Substitutions in a minibinder against a hydrogenase formation chaperone

The target was a bacterial hydrogenase formation chaperone of the HypC/HybG/HupF family.

Target sequence: MCLAIPAKVISVEGKLATVELAGTRAQARLDALGEEVRAGDWLLIHTGFAIRRLDPQDAQETLKLFDELFSSLEREDAG

Starting minibinder sequence: SEEIKKKVKEKMHKILDEIKKAHPKNKAIRRAVRMFKEMIDEAIDEVVEKVEESGEEISDEELERRAMNAAKMYLALFRRMVRRILARQ

Predicted complex (target, then binder):
Amino acid sequence: MCLAIPAKVISVEGKLATVELAGTRAQARLDALGEEVRAGDWLLIHTGFAIRRLDPQDAQETLKLFDELFSSLEREDAG
Amino acid sequence: SEEIKKKVKEKMHKILDEIKKAHPKNKAIRRAVRMFKEMIDEAIDEVVEKVEESGEEISDEELERRAMNAAKMYLALFRRMVRRILARQ
């Protein structure tokens, strides 16, 4: 199961958005969205497809949740 | 195909391993590398499987580009996690 990842829209051309997270640029396909997307919007992305828009606050909270989840999953059974 | 999946996975694993080697005593980073290798492998598999199942006709180059693109998003999330782990120490 792959996580869906928030990323910020940099530009849009047709059904393809250029997005950015943590200095990394990638592309998101917009085929599944029923709304227009503009630069500055946040998208939730799964395997290259935008599956919905996010408010900026929701995007930041999702990223913070990932930070906490991965940190809290430290287990000593590997060491 | 299978060759494209292996190629992209190997590229991503090399990047993650380099970061692991830069922080050899950090157990949190070591666990993050292991977890993200698995997530990236699954993401790459899923991209290829969805294209094959859809019957979409695309070149090998385009398939590789889509797989790399999906993997890069997980790499970005991984980098964010590493930065936050290091900031807490």
């Amino acid at each position: 199961m792959c996580l869906a990842i928030p990323a910020k829209v940099i530009s849009v051309e047709g059904k393809l958005a250029t997005v950015e997270l943590a200095g990394t640029r990638a592309q998101a396909r917009l085929d599944a969205l029923g709304e227009e997307v503009r630069a500055g919007d946040w998208l939730l992305i799964h395997t290259g497809f935008a599956i919905r828009r996010l408010d900026p606050q929701d995007a930041q909270e999702t990223l913070k949740l990932f930070d906490e989840l991965f940190s809290s999953l430290e287990r000593e059974d590997a060491g | 195909s299978e060759e494209i999946k292996k190629k992209v996975k190997e590229k991503m694993h090399k990047i993650l391993d380099e970061i692991k080697k830069a922080h050899p005593k950090n157990k949190a980073i070591r666990r993050a590398v292991r977890m993200f290798k698995e997530m990236i492998d699954e993401a790459i598999d899923e991209v290829v499987e969805k294209v094959e199942e859809s019957g979409e006709e695309i070149s090998d180059e385009e398939l590789e580009r889509r797989a790399m693109n999906a993997a890069k998003m997980y790499l970005a999330l991984f980098r964010r996690m590493v930065r936050r782990i290091l900031a807490r120490q």

All structures and binding changes were computed rather than measured, and reflect how a prediction model judged each variant's interface.

The first variant, Y74L with R80Y, was predicted to bind the target far worse than the starting design. On binder helix 3, Y74 had packed against target C2, L3 and I5 and hydrogen-bonded to the L3 backbone, whereas leucine, shorter and without a hydroxyl, only grazed I5. Binder Y80 replaced a salt bridge to target D67 with a hydrogen bond. Either change could have contributed, and the starting design remained the incumbent, the best design so far.

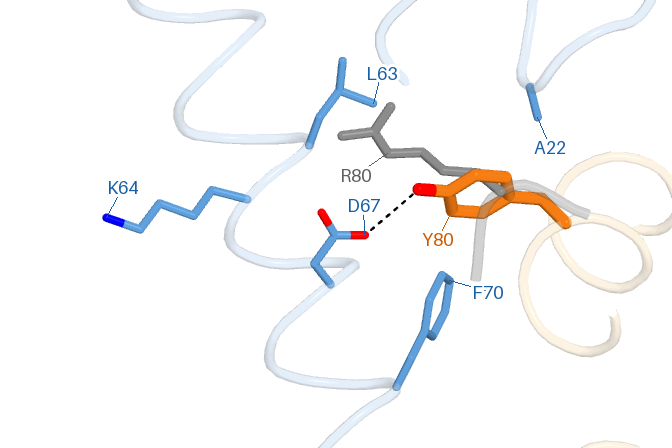
R80Y is shown near target A22, L63, D67 and F70, with the old side chain gray, the new one orange and target residues blue. In every panel, a dashed line is a polar contact in that particular model; the text counts only contacts that most of the models share.

Under E42D and A43V, both on binder helix 2, predicted affinity rose sharply. The shorter D42 kept the hydrogen bond to the backbone of target M1, while V43 packed against target C2, which alanine had scarcely reached. A closer fit around the target's N-terminus may explain the gain, although neither substitution was tested alone. Both were carried forward in the new incumbent.

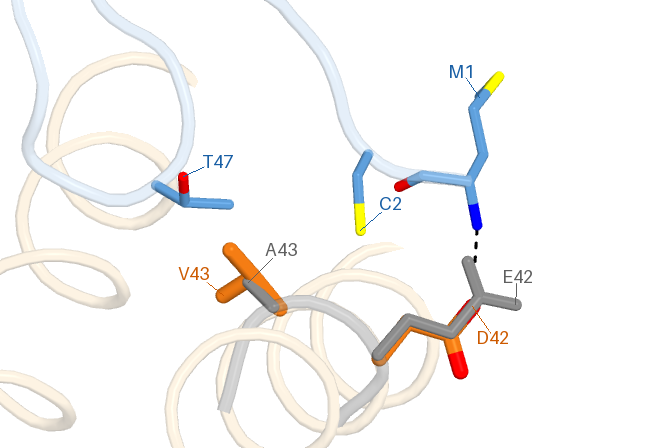
E42D and A43V are shown with target M1, C2 and T47.

Applied to this incumbent, M39F and Y74L were predicted to be highly detrimental to binding. Binder M39 had rested on target F70, but phenylalanine lay against target L3 instead. Binder L74 kept contact with target L3 and I5 but lost the backbone hydrogen bond. A second large setback involving Y74L suggested that the tyrosine mattered, without isolating its effect.

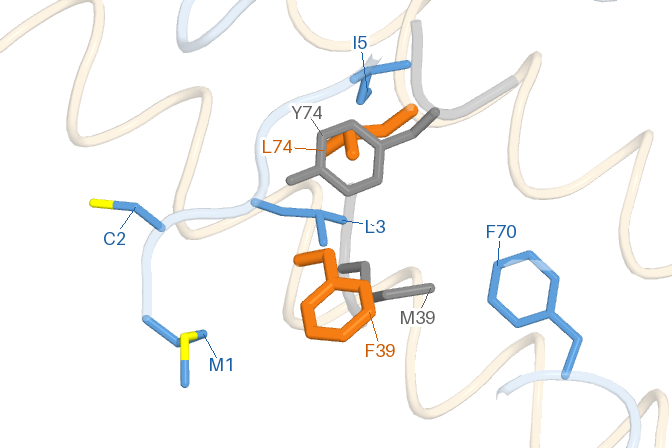
Y74L and M39F are shown with target L3, I5 and F70.

With D42Q and E46D, the binder appeared in the model to bind less tightly. Binder Q42 lost the hydrogen bond to target M1, and D46 only brushed target C2, where glutamate had packed against both C2 and T47. Aspartate preserved the charge at position 46 but shortened its reach, so the pair probably loosened the hold of helix 2. Neither was kept.

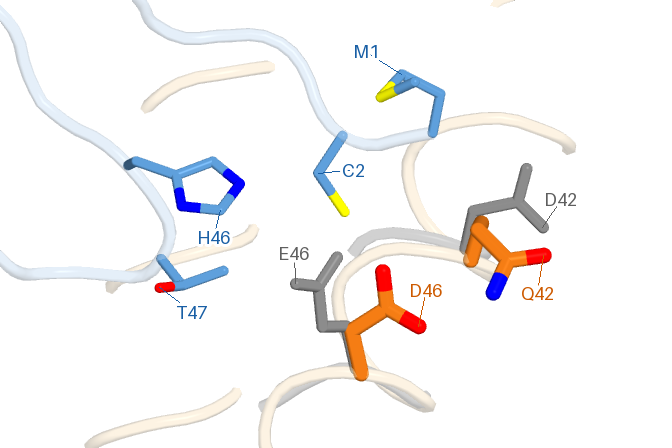
E46D and D42Q are shown with target M1, C2, H46 and T47.

The M73L form of the binder was predicted to grip the target more tightly, and it became the incumbent. On helix 3, leucine met the same hydrophobic target residues as methionine: I5, A26 and I45. The contacts therefore did not explain the gain, though a branched, less flexible side chain may have fitted this patch better.

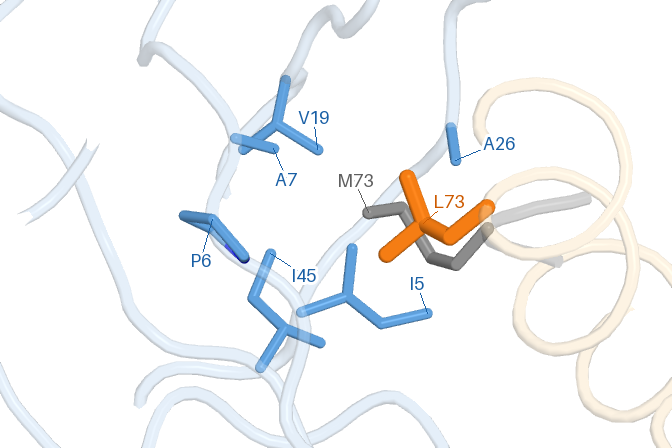
M73L is shown with target I5, A26 and I45.

The variant carrying E46T and A76M was expected to bind far worse. In the incumbent, binder E46 lay against target C2 and T47, and binder A76 against target L21 and T24. The variant could not be placed reliably on the target, so its contacts were unknown. Lost reach at position 46 and crowding at position 76 were both possible causes.

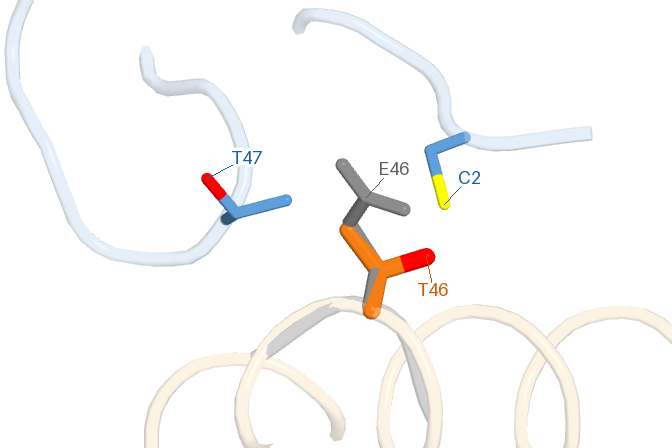
E46T is shown near target C2 and T47, with the variant laid onto the earlier design's pose.

Under Y74P, computed affinity went down. Proline still touched target L3 and I5, but could not supply tyrosine's hydrogen bond to the L3 backbone, and the bond from binder D42 to target M1 also disappeared. Proline may additionally have strained helix 3, since it lacks a backbone amide hydrogen. This single substitution gave direct support for keeping Y74.

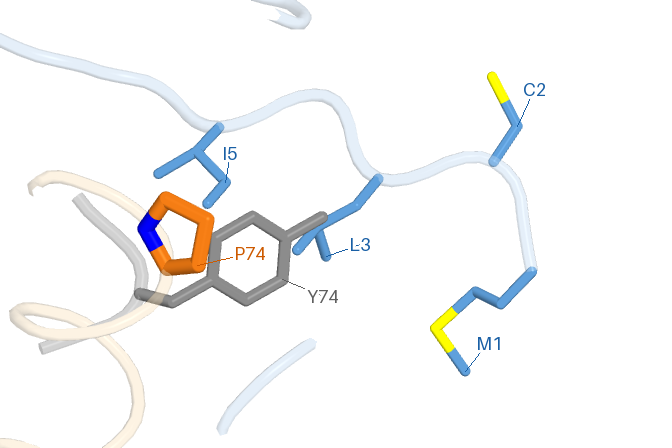
Y74P is shown with target M1, C2, L3 and I5.

Together, L73D and R88E were predicted to be severely detrimental to binding, and the model found no dependable arrangement for the complex. Binder L73 had occupied the patch formed by target I5, A26 and I45, while binder R88 had formed a salt bridge with target E74. Burying a carboxylate among hydrophobic groups would be costly, as would bringing like charges together, so either could have been responsible.

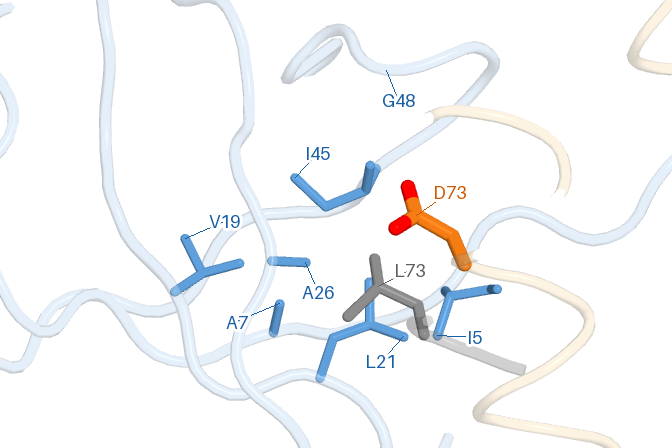
L73D is shown with target I5, V19, A26 and I45.

With N69D and R80Y, the modelled binder appeared to bind about as tightly as the incumbent, which was retained. Binder D69 kept asparagine's contact with target Q27, adding a hydrogen bond to its backbone and packing against target A26. Binder Y80 stayed against target L63 but gave up the salt bridge to D67. Gains and losses may have cancelled, and R80Y was tolerated at least in this pairing.

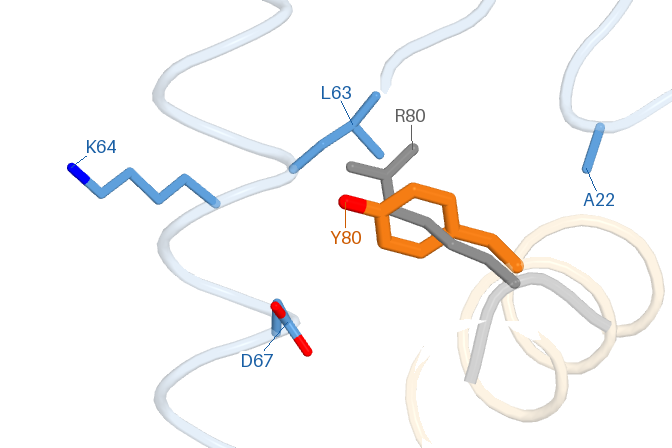
R80Y is shown with target A22, L63, K64 and D67.

The A70I form was predicted to hold the target far less tightly. Alanine on binder helix 3 had sat against target T47, and isoleucine reached both T47 and G48. Elsewhere, binder M39 lost target F70 and binder L77 lost target I5. The bulkier side chain probably acted as a wedge where the proteins approached closely, adding local contact at the expense of the wider fit.

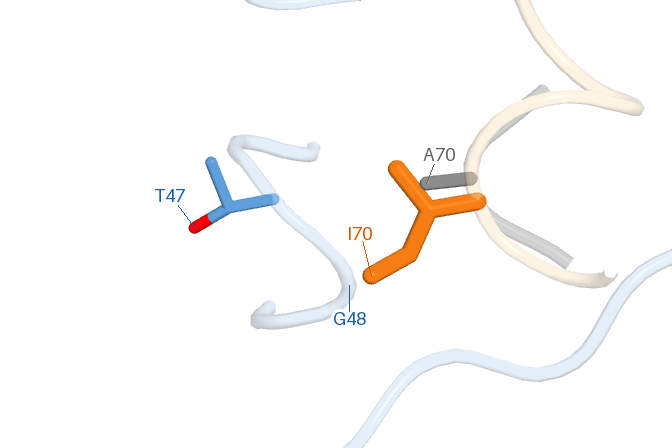
A70I is shown with target T47 and G48.

For the D42Y and R88K variant, the prediction was much worse binding. Binder Y42 lay against target M1 and C2 but lacked aspartate's hydrogen bond to the M1 backbone. Binder K88 merely skimmed target S71, without arginine's salt bridge to target E74. Neither added bulk nor conserved charge preserved the original polar interactions, which may explain the decline.

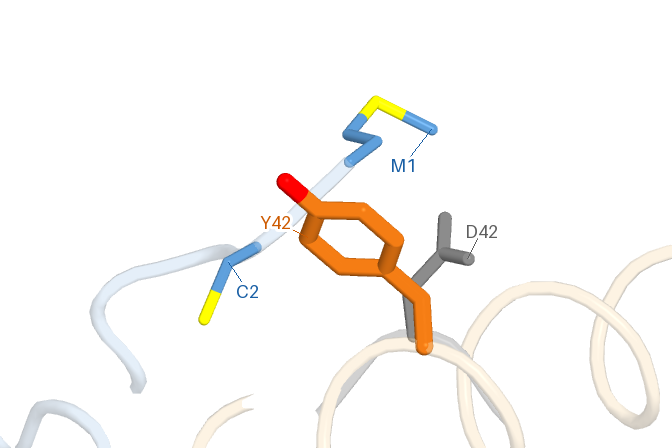
D42Y is shown with target M1 and C2.

Under F36M and R80N, predicted affinity fell. The ring of binder F36 had packed against target F70, whereas methionine found no stable partner. Binder R80 had reached target L63 and D67, but the short, neutral asparagine only grazed target A22. Aromatic packing and a salt bridge were lost together, so their costs could not be separated.

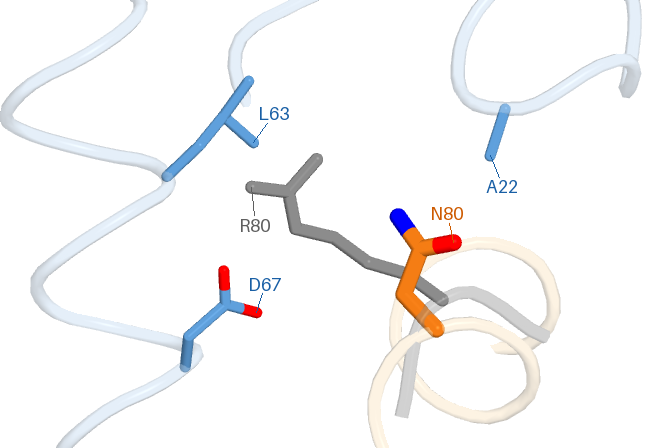
R80N is shown with target A22, L63 and D67.

On its own, R31E was predicted to be detrimental to binding. Arginine on binder helix 2 had contacted target E74 and A78, forming a salt bridge with E74. Glutamate instead put a negative charge near target D77. This acidic stretch of the target seemed to favor a positive partner at position 31, and R31 stayed.

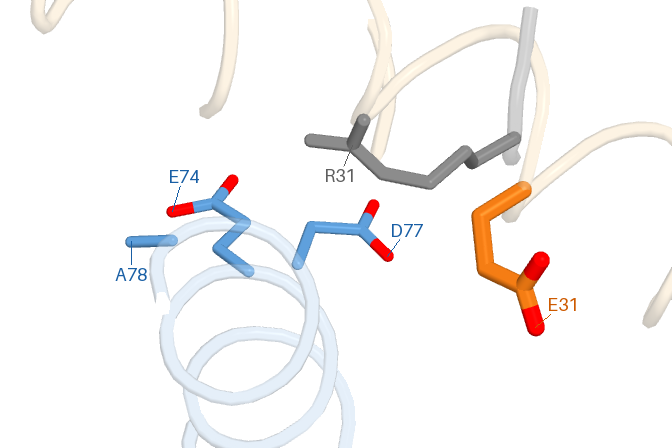
R31E is shown with target E74, D77 and A78.

With A28R, the binder was expected to bind about as tightly as before. Alanine on helix 2 had hardly touched target E74, while arginine packed against it and formed a salt bridge. The new contact brought no clear benefit, perhaps because binder R31 already paired with that glutamate. The substitution was not carried forward.

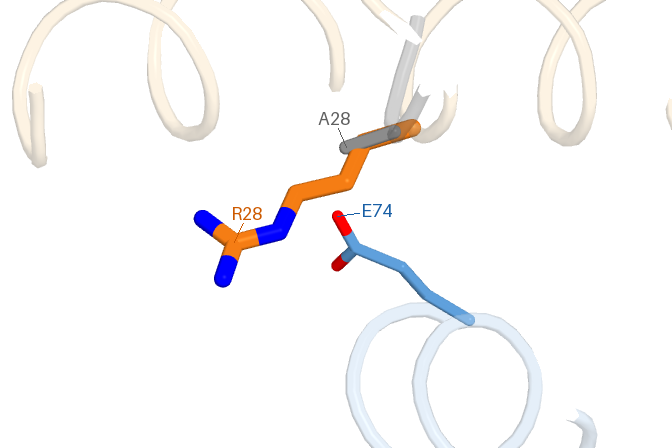
A28R is shown with target E74.

The form carrying A28E and K72L was predicted to grip more tightly, and it became the incumbent. Binder L72 packed against target T24 and A26, on a strand that lysine had only brushed. Binder E28 made closer contact with target E74 than alanine had, despite their like charges, and binder R88 lost its salt bridge there. Better packing on the strand was a plausible explanation, but K72L was never tested alone.

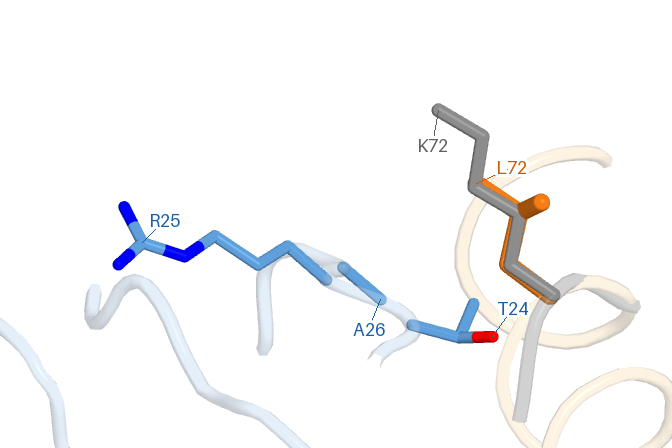
K72L is shown with target T24, R25 and A26.

The V47I and L73Y variant came out far worse in predicted binding. Binder V47 had rested against target T47, and binder L73 against target I5, A26 and I45. Both substitutions enlarged side chains that were already packed, which suggested crowding. No trustworthy placement emerged for the variant, however, so this remained conjecture.

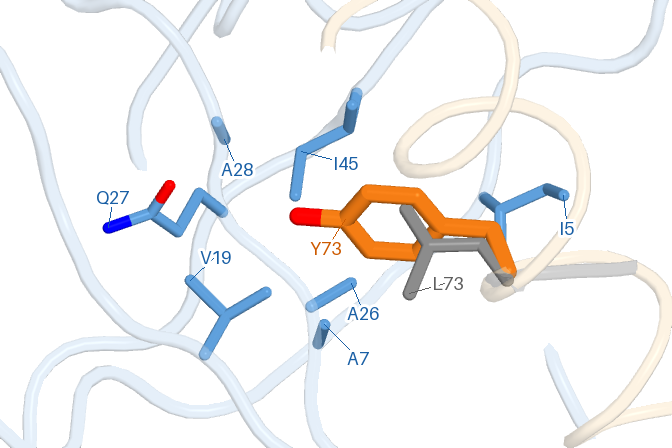
L73Y is shown near target I5, A26 and I45, with the variant laid onto the earlier design's pose.

Under F36L and R84Y, computed affinity dropped steeply. Binder L36 still touched target F70, as phenylalanine had. Binder Y84 stayed against target D67 but could not maintain the salt bridge, and the bridge from binder R31 to target E74 also vanished. Weaker charge pairing along the target helix may have mattered, although a cost from losing the ring at position 36 could not be excluded.

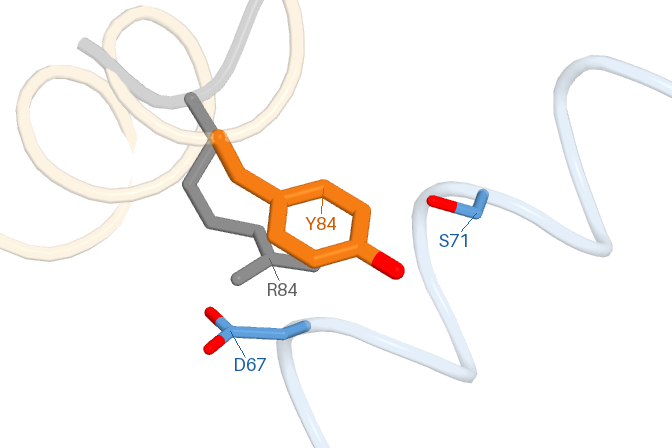
R84Y is shown with target D67 and S71.

Applied to the incumbent, L72H and R80N were predicted to be strongly detrimental to binding. The more polar H72 made only glancing contact with target T24 and A26, where leucine had packed. Binder N80 again lost the salt bridge to target D67, and binder R31 lost its bridge to target E74. The pair seemed to weaken the hold on both strand and helix.

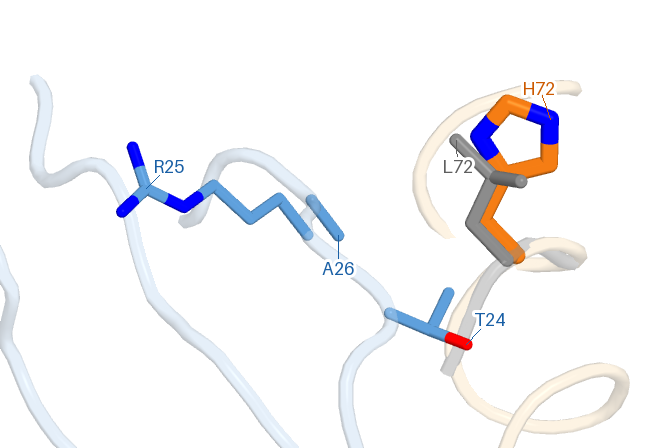
L72H is shown with target T24, R25 and A26.

With R66E and Y74R, the modelled binder appeared to bind far less tightly. Binder E66 turned a like-charge encounter with target R29 into a salt bridge. Binder R74 kept the hydrogen bond to the target L3 backbone but no longer packed against that residue, and binder M39 and D42 lost their contacts with target M1. This suggested that position 74 needed tyrosine's ring as well as a hydrogen bond, though the substitutions were not separated.

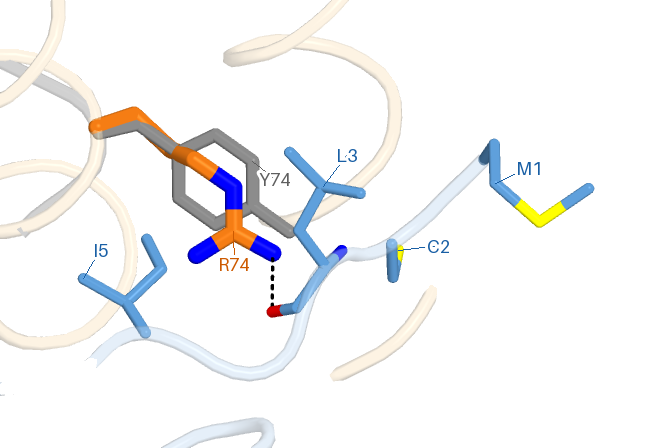
Y74R is shown with target M1, C2, L3 and I5.

The best design overall carried A28E, E42D, A43V, K72L and M73L. It was predicted to bind far better than the starting design, and its interface was modelled with confidence.

Final minibinder sequence: SEEIKKKVKEKMHKILDEIKKAHPKNKEIRRAVRMFKEMIDDVIDEVVEKVEESGEEISDEELERRAMNAALLYLALFRRMVRRILARQ

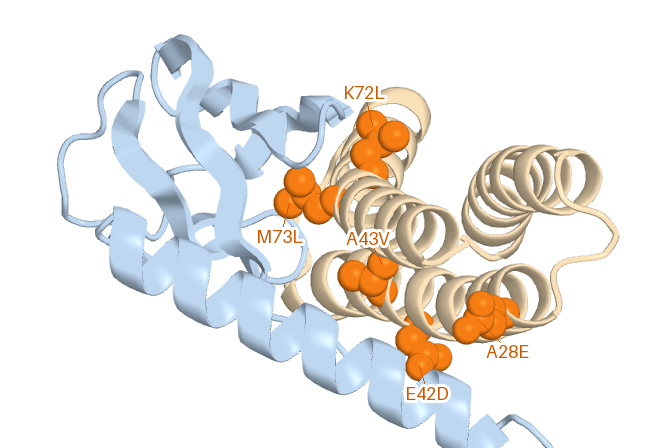
The whole final complex is shown with the target pale blue, the binder pale orange and the side chains that differ from the start as orange spheres.

The predictions favored a closely fitted hydrophobic face on binder helix 3. Leucine at position 73 suited target I5, A26 and I45, and was the only gain traced to a single substitution. Tyrosine at 74 combined packing with a hydrogen bond to the target L3 backbone, and a small alanine at 70 suited target T47. Leucine at 72, introduced alongside E28, covered target T24 and A26. On helix 2, the favored arrangement was a short hydrogen-bonding D42 paired with a compact hydrophobic V43 at the target's N-terminus, with E46 retained beside them.

Along the target's acidic helix, the predictions favored binder R31 near target E74 and, on less direct evidence, an aromatic F36 against target F70 and arginines at 80 and 84 near target D67. They disfavored bulk at binder position 70, a negative charge at 31 and every tested replacement of Y74, as well as paired changes that put a charge or a large ring at 73. An added salt bridge did not by itself ensure better predicted binding, which seemed to depend on preserving the packing and backbone hydrogen bonds already in place.